Client: The target is an acylphosphatase-like domain-containing protein from unclassified Bacteroidota.

Target sequence: MDMKKHLDILIHEDLRNTGFVFLLLKKARHLDLAGRVGYNSNGEVFIEVEGFSDQFELLVDYCKKNPNSGENTRIEILPGEVKNYYNFEMSVF

Starting nanobody: QVQLVESGGGLVQAGGSLRLSCAASGSISSIYSMGWYRQAPGKQRELVAAIASGGSTLYADSVKGRFTISRDNAKNTVYLQMNSLKPGDTAVYYCNLVLRRGGDIVFYWGQGTQVTVSS

This is the structural model for those sequences.
Amino acid sequence: MDMKKHLDILIHEDLRNTGFVFLLLKKARHLDLAGRVGYNSNGEVFIEVEGFSDQFELLVDYCKKNPNSGENTRIEILPGEVKNYYNFEMSVF
Amino acid sequence: QVQLVESGGGLVQAGGSLRLSCAASGSISSIYSMGWYRQAPGKQRELVAAIASGGSTLYADSVKGRFTISRDNAKNTVYLQMNSLKPGDTAVYYCNLVLRRGGDIVFYWGQGTQVTVSS
Repeated sequence: MDMKKHLDILIHEDLRNTGFVFLLLKKARHLDLAGRVGYNSNGEVFIEVEGFSDQFELLVDYCKKNPNSGENTRIEILPGEVKNYYNFEMSVF
Repeated sequence: QVQLVESGGGLVQAGGSLRLSCAASGSISSIYSMGWYRQAPGKQRELVAAIASGGSTLYADSVKGRFTISRDNAKNTVYLQMNSLKPGDTAVYYCNLVLRRGGDIVFYWGQGTQVTVSS
């Protein structure tokens, strides 16, 4: 079978009080992805996502479309080591 | 105080190869990843390749199979081997160092090195 992968996503925009993280949790769980999402001190969103399938691309595309502006948001995507998360939850990093 | 020193850019004909190097020094404690981004005139900066501290790699689709990222952990140095270069690879290439500092992810950028691929 395909290897499990881990991607980190940093969204360079203050998204506190926008509902974005709630919608992200719903989207990630619908896609059967595991991981964690939280805020940094500036309200920027940091996401760890793990999975096996093209569902990564769907979540990444979702993150690029900022609900505040309706335009693409600058994001950074980084490789990371698999941590074997079993669900997708909000976390403090 | 973090310093990134890039080398290896230049002018090369299509089909050719270049090897970029970037050495990181200074207050480096918890490297999360190192990598390369590029920016062509009139375009946004884009990821080319990144390597995590544990060795996992990520490549842009446009460079897969042609570019190879590697790292010398002892020297805090990242390399980008660029083969089969195309005019579309012409850009300023930026070294990137990502550190974890407390609960934050902090990005450091080199000054950039020009890569020009002539046809």

Consultant: All structures and binding effects here are computed predictions, not measurements, and may be mistaken.

Client: Numbering each chain sequentially, what happens with the binder's tyrosine 32 to leucine and serine 56 to glycine?

Consultant: That mutant ranks lower, with no reliable pose. Tyr32 in CDR1 hydrogen-bonds to the target's Asp8, and Ser56 in CDR2 to its Glu81. Removing both hydroxyls may weaken these polar anchors, though neither substitution can be blamed alone.

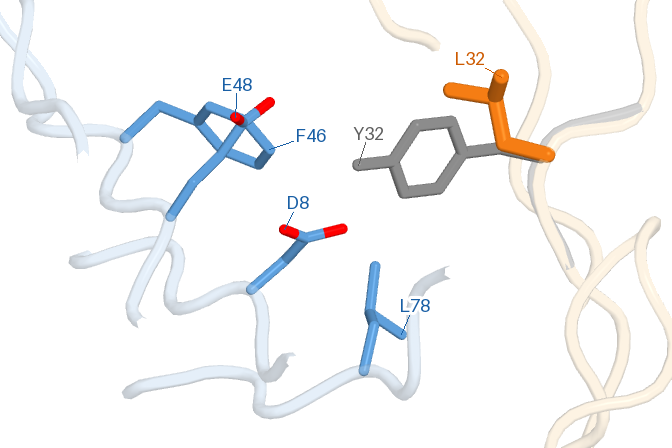
Tyrosine 32 to leucine near the target's Asp8 and Leu78, with the old side chain gray, the new one orange and target residues blue. These views use one predicted model apiece and draw its polar contacts as dashes; the description keeps to bonds found in a majority of the models.

Client: What about serine 33 to tryptophan, alanine 52 to isoleucine and phenylalanine 107 to histidine?

Consultant: It ranks about the same, so the start remains the working design. Trp33 only grazes the target's Leu78, and Ile52 rests on its Gly80 instead of Pro79. His107 in CDR3 trades packing against the target's Leu10, Glu76 and Leu78 for a hydrogen bond to Glu76. The binder shifts, and gains and losses seem to cancel.

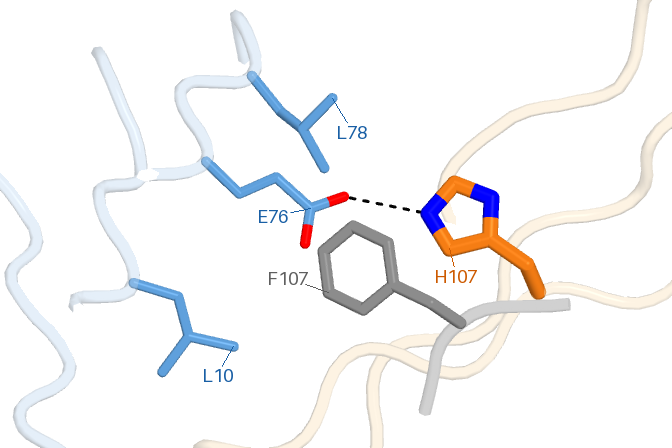
Phenylalanine 107 to histidine beside the target's Leu10, Glu76 and Leu78.

Client: And alanine 52 to phenylalanine alone?

Consultant: This ranks higher and becomes the working design. Where alanine meets the target's Pro79, the ring lies against Gly80 and Glu81. The binder repositions, bringing its framework residues Tyr37 and Leu47 onto the target's Leu78 and Pro79. That new packing may outweigh the lost hydrogen bond from Tyr37 to the target's Glu76.

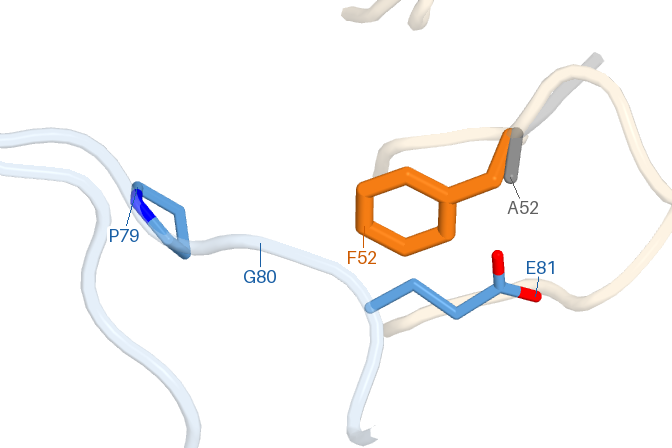
Alanine 52 to phenylalanine by the target's Pro79, Gly80 and Glu81.

Client: Suppose we change phenylalanine 52 to arginine and phenylalanine 107 to glutamine.

Consultant: The mutant ranks far lower and has no dependable pose. Both rings pack against the target, one at Gly80 and Glu81, the other at Leu10, Glu76 and Leu78. Flexible polar side chains probably replace that packing poorly.

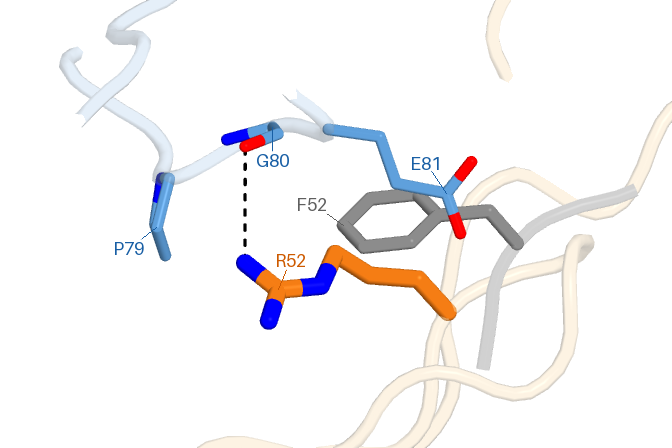
Phenylalanine 52 to arginine near the target's Pro79, Gly80 and Glu81.

Client: How about tyrosine 32 to arginine, aspartate 104 to glutamate and phenylalanine 107 to methionine?

Consultant: Together they rank higher, and all three carry forward. Arg32 replaces a hydrogen bond to the target's Asp8 with salt bridges to Asp8 and Glu48, although it nears the like-charged Lys83. Glu104 keeps a hydrogen bond to the target's Ser41, and Met107 covers the same residues as phenylalanine. This mutant cannot tell us which substitution helps.

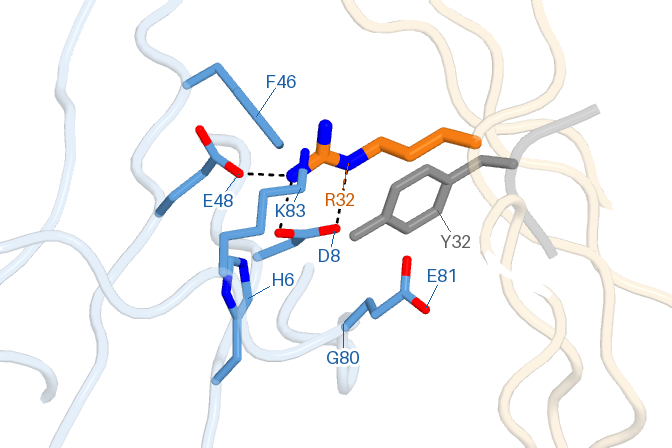
Tyrosine 32 to arginine among the target's Asp8, Phe46, Glu48 and Lys83.

Client: What comes of phenylalanine 52 to isoleucine with arginine 100 to lysine?

Consultant: They rank far lower, without a trustworthy pose. In the working design, Phe52 spans the target's Pro79 to Glu81, and Arg100 lies against its Phe93. Both replacements lack the flat groups of the originals, which may matter, but isoleucine is tolerated in the earlier triple mutant.

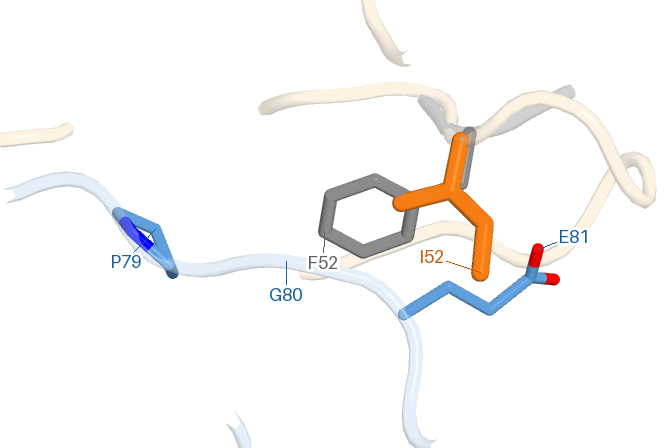
Phenylalanine 52 to isoleucine beside the target's Pro79, Gly80 and Glu81.

Client: And glycine 54 to tyrosine?

Consultant: Far lower, and no convincing pose emerges. The backbone of Gly54 hydrogen-bonds to the target's Glu81. Glycine allows backbone angles that other residues resist, so tyrosine may distort this part of CDR2 or crowd it.

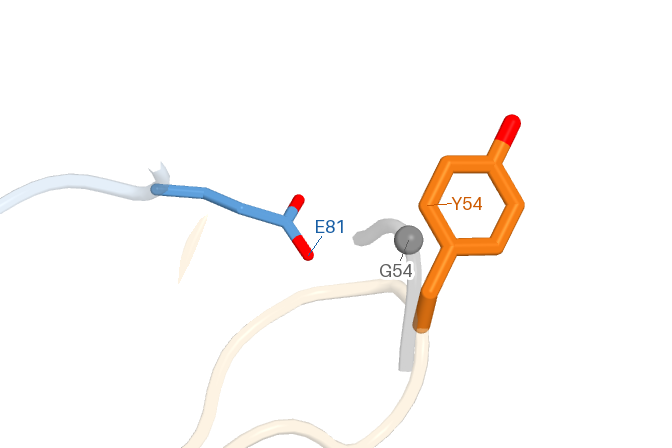
Glycine 54 to tyrosine near the target's Glu81.

Client: Take leucine 58 to methionine, valine 98 to proline and glycine 103 to tyrosine.

Consultant: This combination ranks far lower, and its placement is uncertain. Leu58 packs against the target's Pro79, while Val98 and Gly103 make only light contact. Proline could disrupt the strand leading into CDR3, and tyrosine could crowd the loop, but the effects cannot be separated.

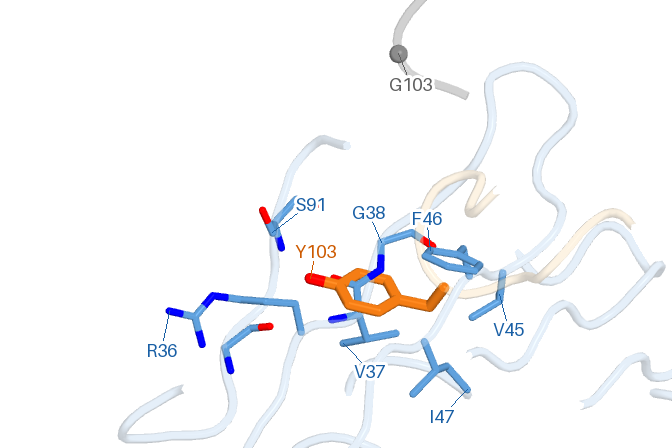
Glycine 103 to tyrosine near the target's Gly38, Val45 and Phe46.

Client: What if we return glutamate 104 to aspartate?

Consultant: The mutant ranks higher and takes over as the working design. Glutamate packs against the target's Asn40 and Ser41, with a hydrogen bond to Ser41. Aspartate bonds to both the side chain and backbone of Ser41, suggesting that a shorter reach fits better. The pose also moves, taking the binder's Arg32 away from the target's Glu48 and Lys83 and toward Pro79.

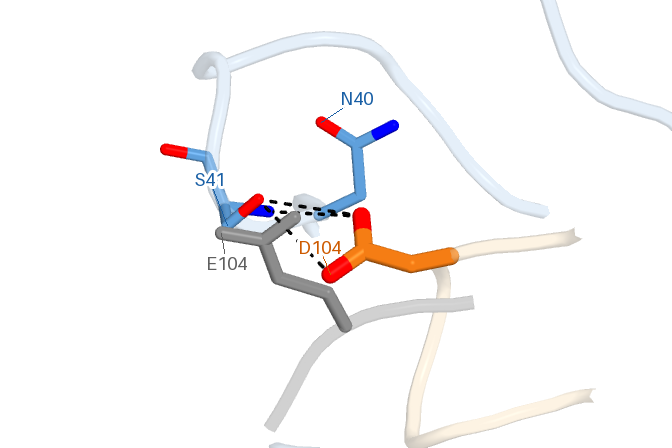
Glutamate 104 to aspartate beside the target's Asn40 and Ser41.

Client: How does phenylalanine 52 to histidine fare?

Consultant: It ranks far lower. Histidine touches the same target residues, Pro79 to Glu81, so local contacts explain little. The binder shifts, however: its Gly54 loses the bond to the target's Glu81, and its Arg32 returns near the target's Lys83. A more polar ring may seat CDR2 less well.

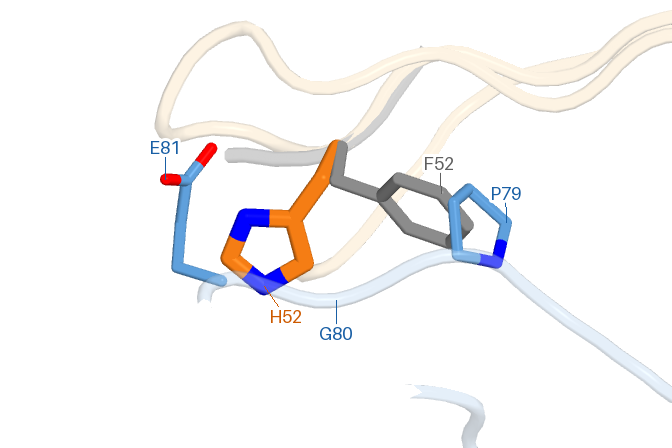
Phenylalanine 52 to histidine against the target's Pro79, Gly80 and Glu81.

Client: And arginine 32 to tyrosine with phenylalanine 52 to alanine?

Consultant: The pair ranks higher and is kept. Tyr32 exchanges the salt bridge to the target's Asp8 for a hydrogen bond and packing. Ala52 still touches the target's Pro79 and Gly80, and its small size may let CDR2 settle, since the binder's Ala50, Gly55 and Leu58 all gain contacts. The working design now differs from the start only by Met107, which isolates that substitution as a predicted gain.

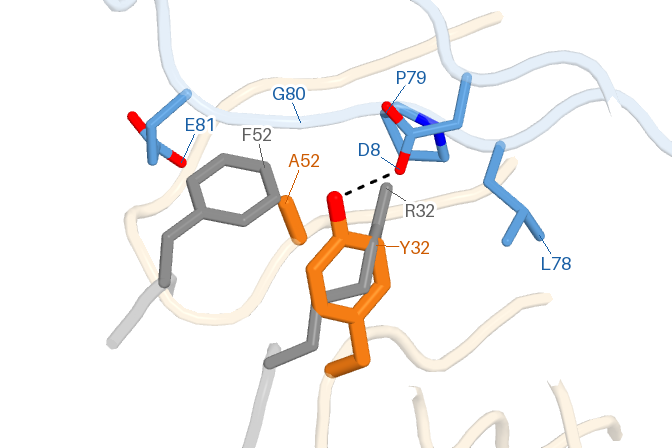
Arginine 32 to tyrosine and phenylalanine 52 to alanine near the target's Asp8, Leu78, Pro79 and Gly80.

Client: What about serine 56 to tyrosine, threonine 57 to aspartate and aspartate 104 to phenylalanine?

Consultant: That ranks far lower, with no credible pose. Ser56 hydrogen-bonds to the target's Glu81, and Asp104 to its Asn40 and Ser41, so bulky rings plausibly disrupt two polar sites. Thr57 only brushes the target, and its substitution cannot be judged separately.

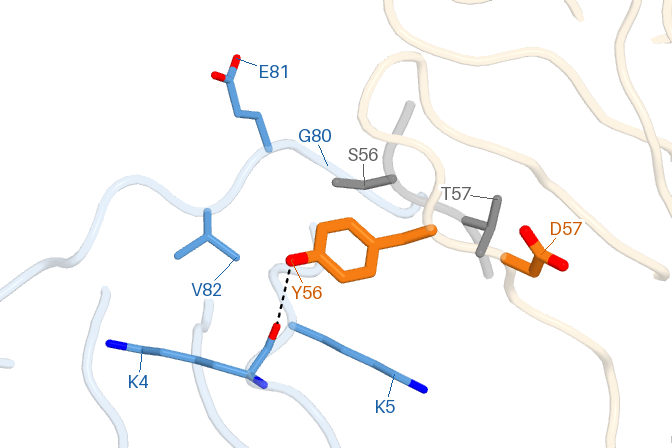
Serine 56 to tyrosine and threonine 57 to aspartate near the target's Lys5 and Glu81.

Client: Does glycine 54 to histidine change things?

Consultant: The mutant ranks far lower and finds no consistent placement. As with tyrosine, a ring replaces the glycine whose backbone bonds to the target's Glu81. The two results suggest that this position needs flexibility or clearance.

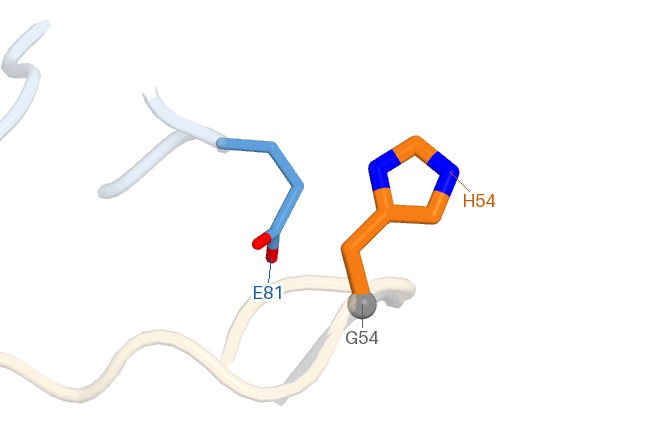
Glycine 54 to histidine near the target's Glu81.

Client: And valine 98 to tyrosine?

Consultant: It ranks far lower. Tyrosine keeps valine's packing against the target's Leu78 and adds a hydrogen bond to Glu76. However, the binder's Arg100 loses its salt bridge to the target's Asp8 and its contact with Phe46. The larger residue seems to gain one bond at a neighbor's expense.

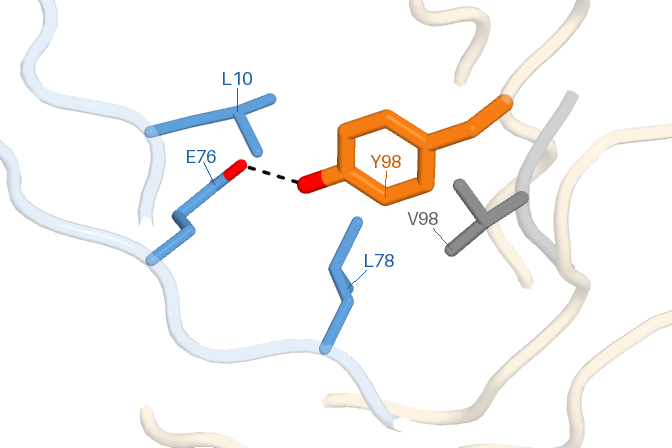
Valine 98 to tyrosine by the target's Leu10, Glu76 and Leu78.

Client: What happens with serine 53 to threonine, glycine 102 to proline and aspartate 104 to glutamate?

Consultant: These rank far lower. Positions 53 and 102 make little contact before or after, but Glu104 loses aspartate's hydrogen bonds to the target's Asn40 and Ser41. The binder's Gly55 and Ser56 also lose backbone bonds to the target's Glu81. This fits the earlier preference for aspartate, though proline may also reshape CDR3.

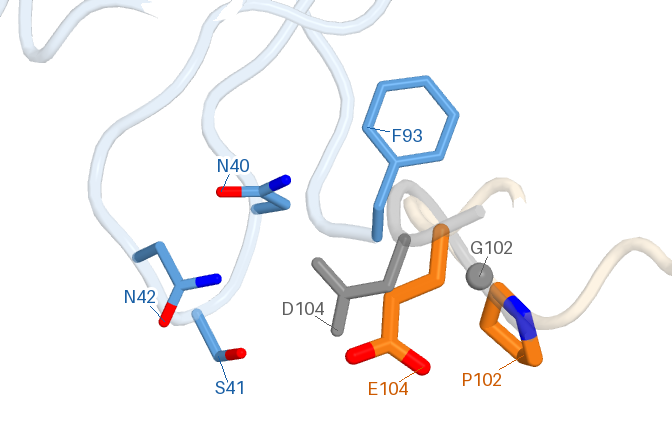
Aspartate 104 to glutamate and glycine 102 to proline near the target's Asn40, Ser41 and Phe93.

Client: Consider tyrosine 32 to histidine, glycine 103 to histidine and isoleucine 105 to valine.

Consultant: The mutant ranks lower. His32 keeps the hydrogen bond to the target's Asp8, and His103 adds packing around its Tyr39 and Phe46. But Val105 lacks isoleucine's contacts with the target's Leu10 and Glu76, and the binder's Asp104 lets go of the target's Asn40. Those losses may outweigh the additions.

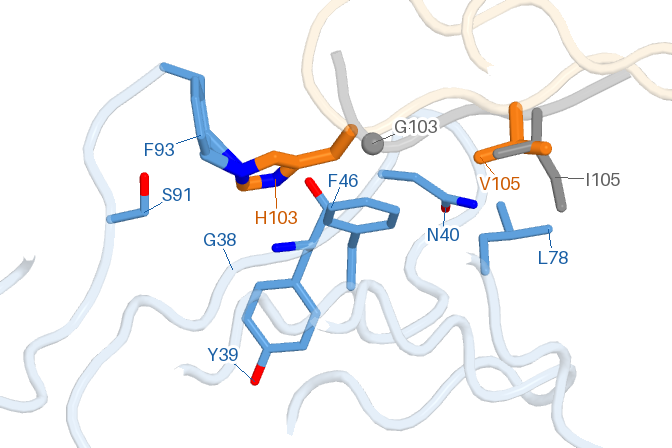
Glycine 103 to histidine and isoleucine 105 to valine near the target's Tyr39, Asn40, Phe46 and Leu78.

Client: And glycine 102 to methionine?

Consultant: This ranks far lower. Glycine skims the target's Phe46 and Phe93, while methionine makes no lasting contact. The binder's Arg100 loses its salt bridge to the target's Asp8, and its Gly103 and Asp104 lose hydrogen bonds to the target's Asn40. Gly102 probably matters by shaping the loop.

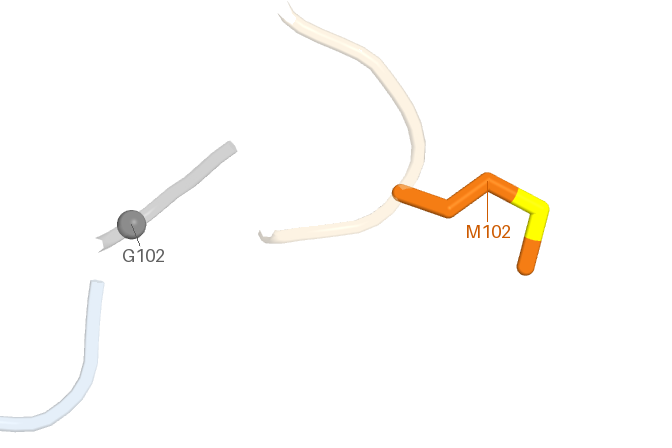
Glycine 102 to methionine, with no target residue close enough to draw.

Client: How about threonine 57 to aspartate, glycine 103 to alanine and aspartate 104 to asparagine?

Consultant: The trio ranks higher and becomes the working design. Asp57 turns a glancing contact with the target's Lys5 into a salt bridge and a backbone hydrogen bond. Ala103 trades a backbone bond to the target's Asn40 for packing against Asn40, Phe46 and Phe93. Asn104 loses Asn40 but keeps both bonds to the target's Ser41, suggesting that these need no charge. No single substitution can take the credit.

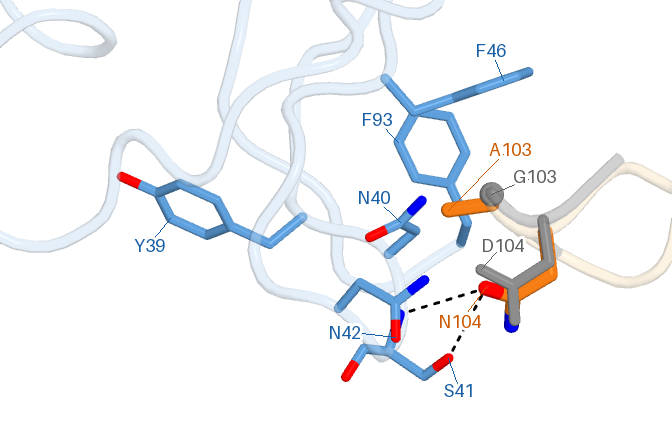
Glycine 103 to alanine and aspartate 104 to asparagine among the target's Asn40, Ser41, Phe46 and Phe93.

Client: What about glycine 54 to tyrosine, asparagine 104 to glutamine and methionine 107 to asparagine?

Consultant: It ranks far lower, with no reliable pose. Tyr54 is already unfavorable alone in an earlier design. Glutamine may also overreach the target's Ser41, and asparagine may not replace methionine's packing against its Glu76.

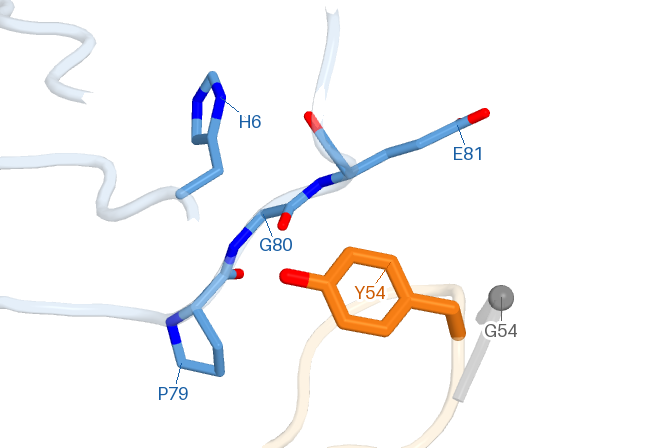
Glycine 54 to tyrosine near the target's Pro79, Gly80 and Glu81.

Client: Which design is best overall?

Consultant: The one carrying Asp57, Ala103, Asn104 and Met107. It ranks far higher than the start, and its interface is predicted with confidence.

Final sequence: QVQLVESGGGLVQAGGSLRLSCAASGSISSIYSMGWYRQAPGKQRELVAAIASGGSDLYADSVKGRFTISRDNAKNTVYLQMNSLKPGDTAVYYCNLVLRRGANIVMYWGQGTQVTVSS

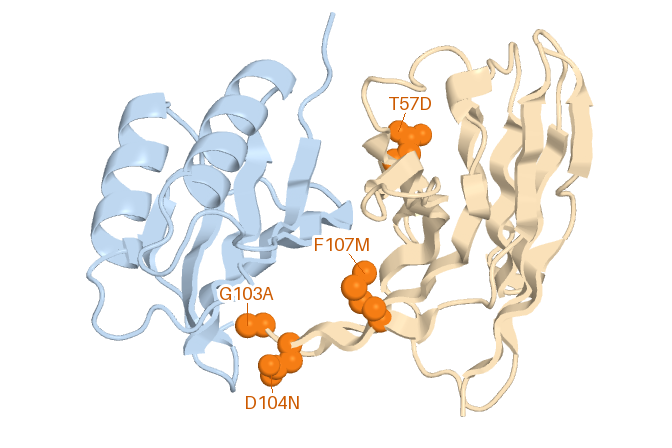
The whole final complex, with the target pale blue, the binder pale orange and the side chains that differ from the start as orange spheres.

Client: So what does this target want from a binder?

Consultant: The predictions favor nonpolar packing along the target's Glu76 to Pro79 strand and the adjacent Leu7 and Leu10, supplied by the binder's Ala50, Ala52, Leu58, Val98, Ile105 and Met107. Methionine is preferred to phenylalanine at 107, while position 52 takes alanine or phenylalanine depending on context.

Around that core, they favor polar partners: the binder's Tyr32 and Arg100 for the target's Asp8, Tyr37 for its Glu76, and a short aspartate or asparagine at 104 for its Ser41. An acidic binder residue at 57 facing the target's Lys5, and alanine at 103 against its Phe46 and Phe93, also look suitable, though they are favored only as part of a group.

The predictions argue for keeping the binder's glycines at 54 and 102, and for avoiding histidine at 52, tyrosine at 98 and longer side chains at 104. An added contact seems worthwhile only when both loops keep their neighboring anchors.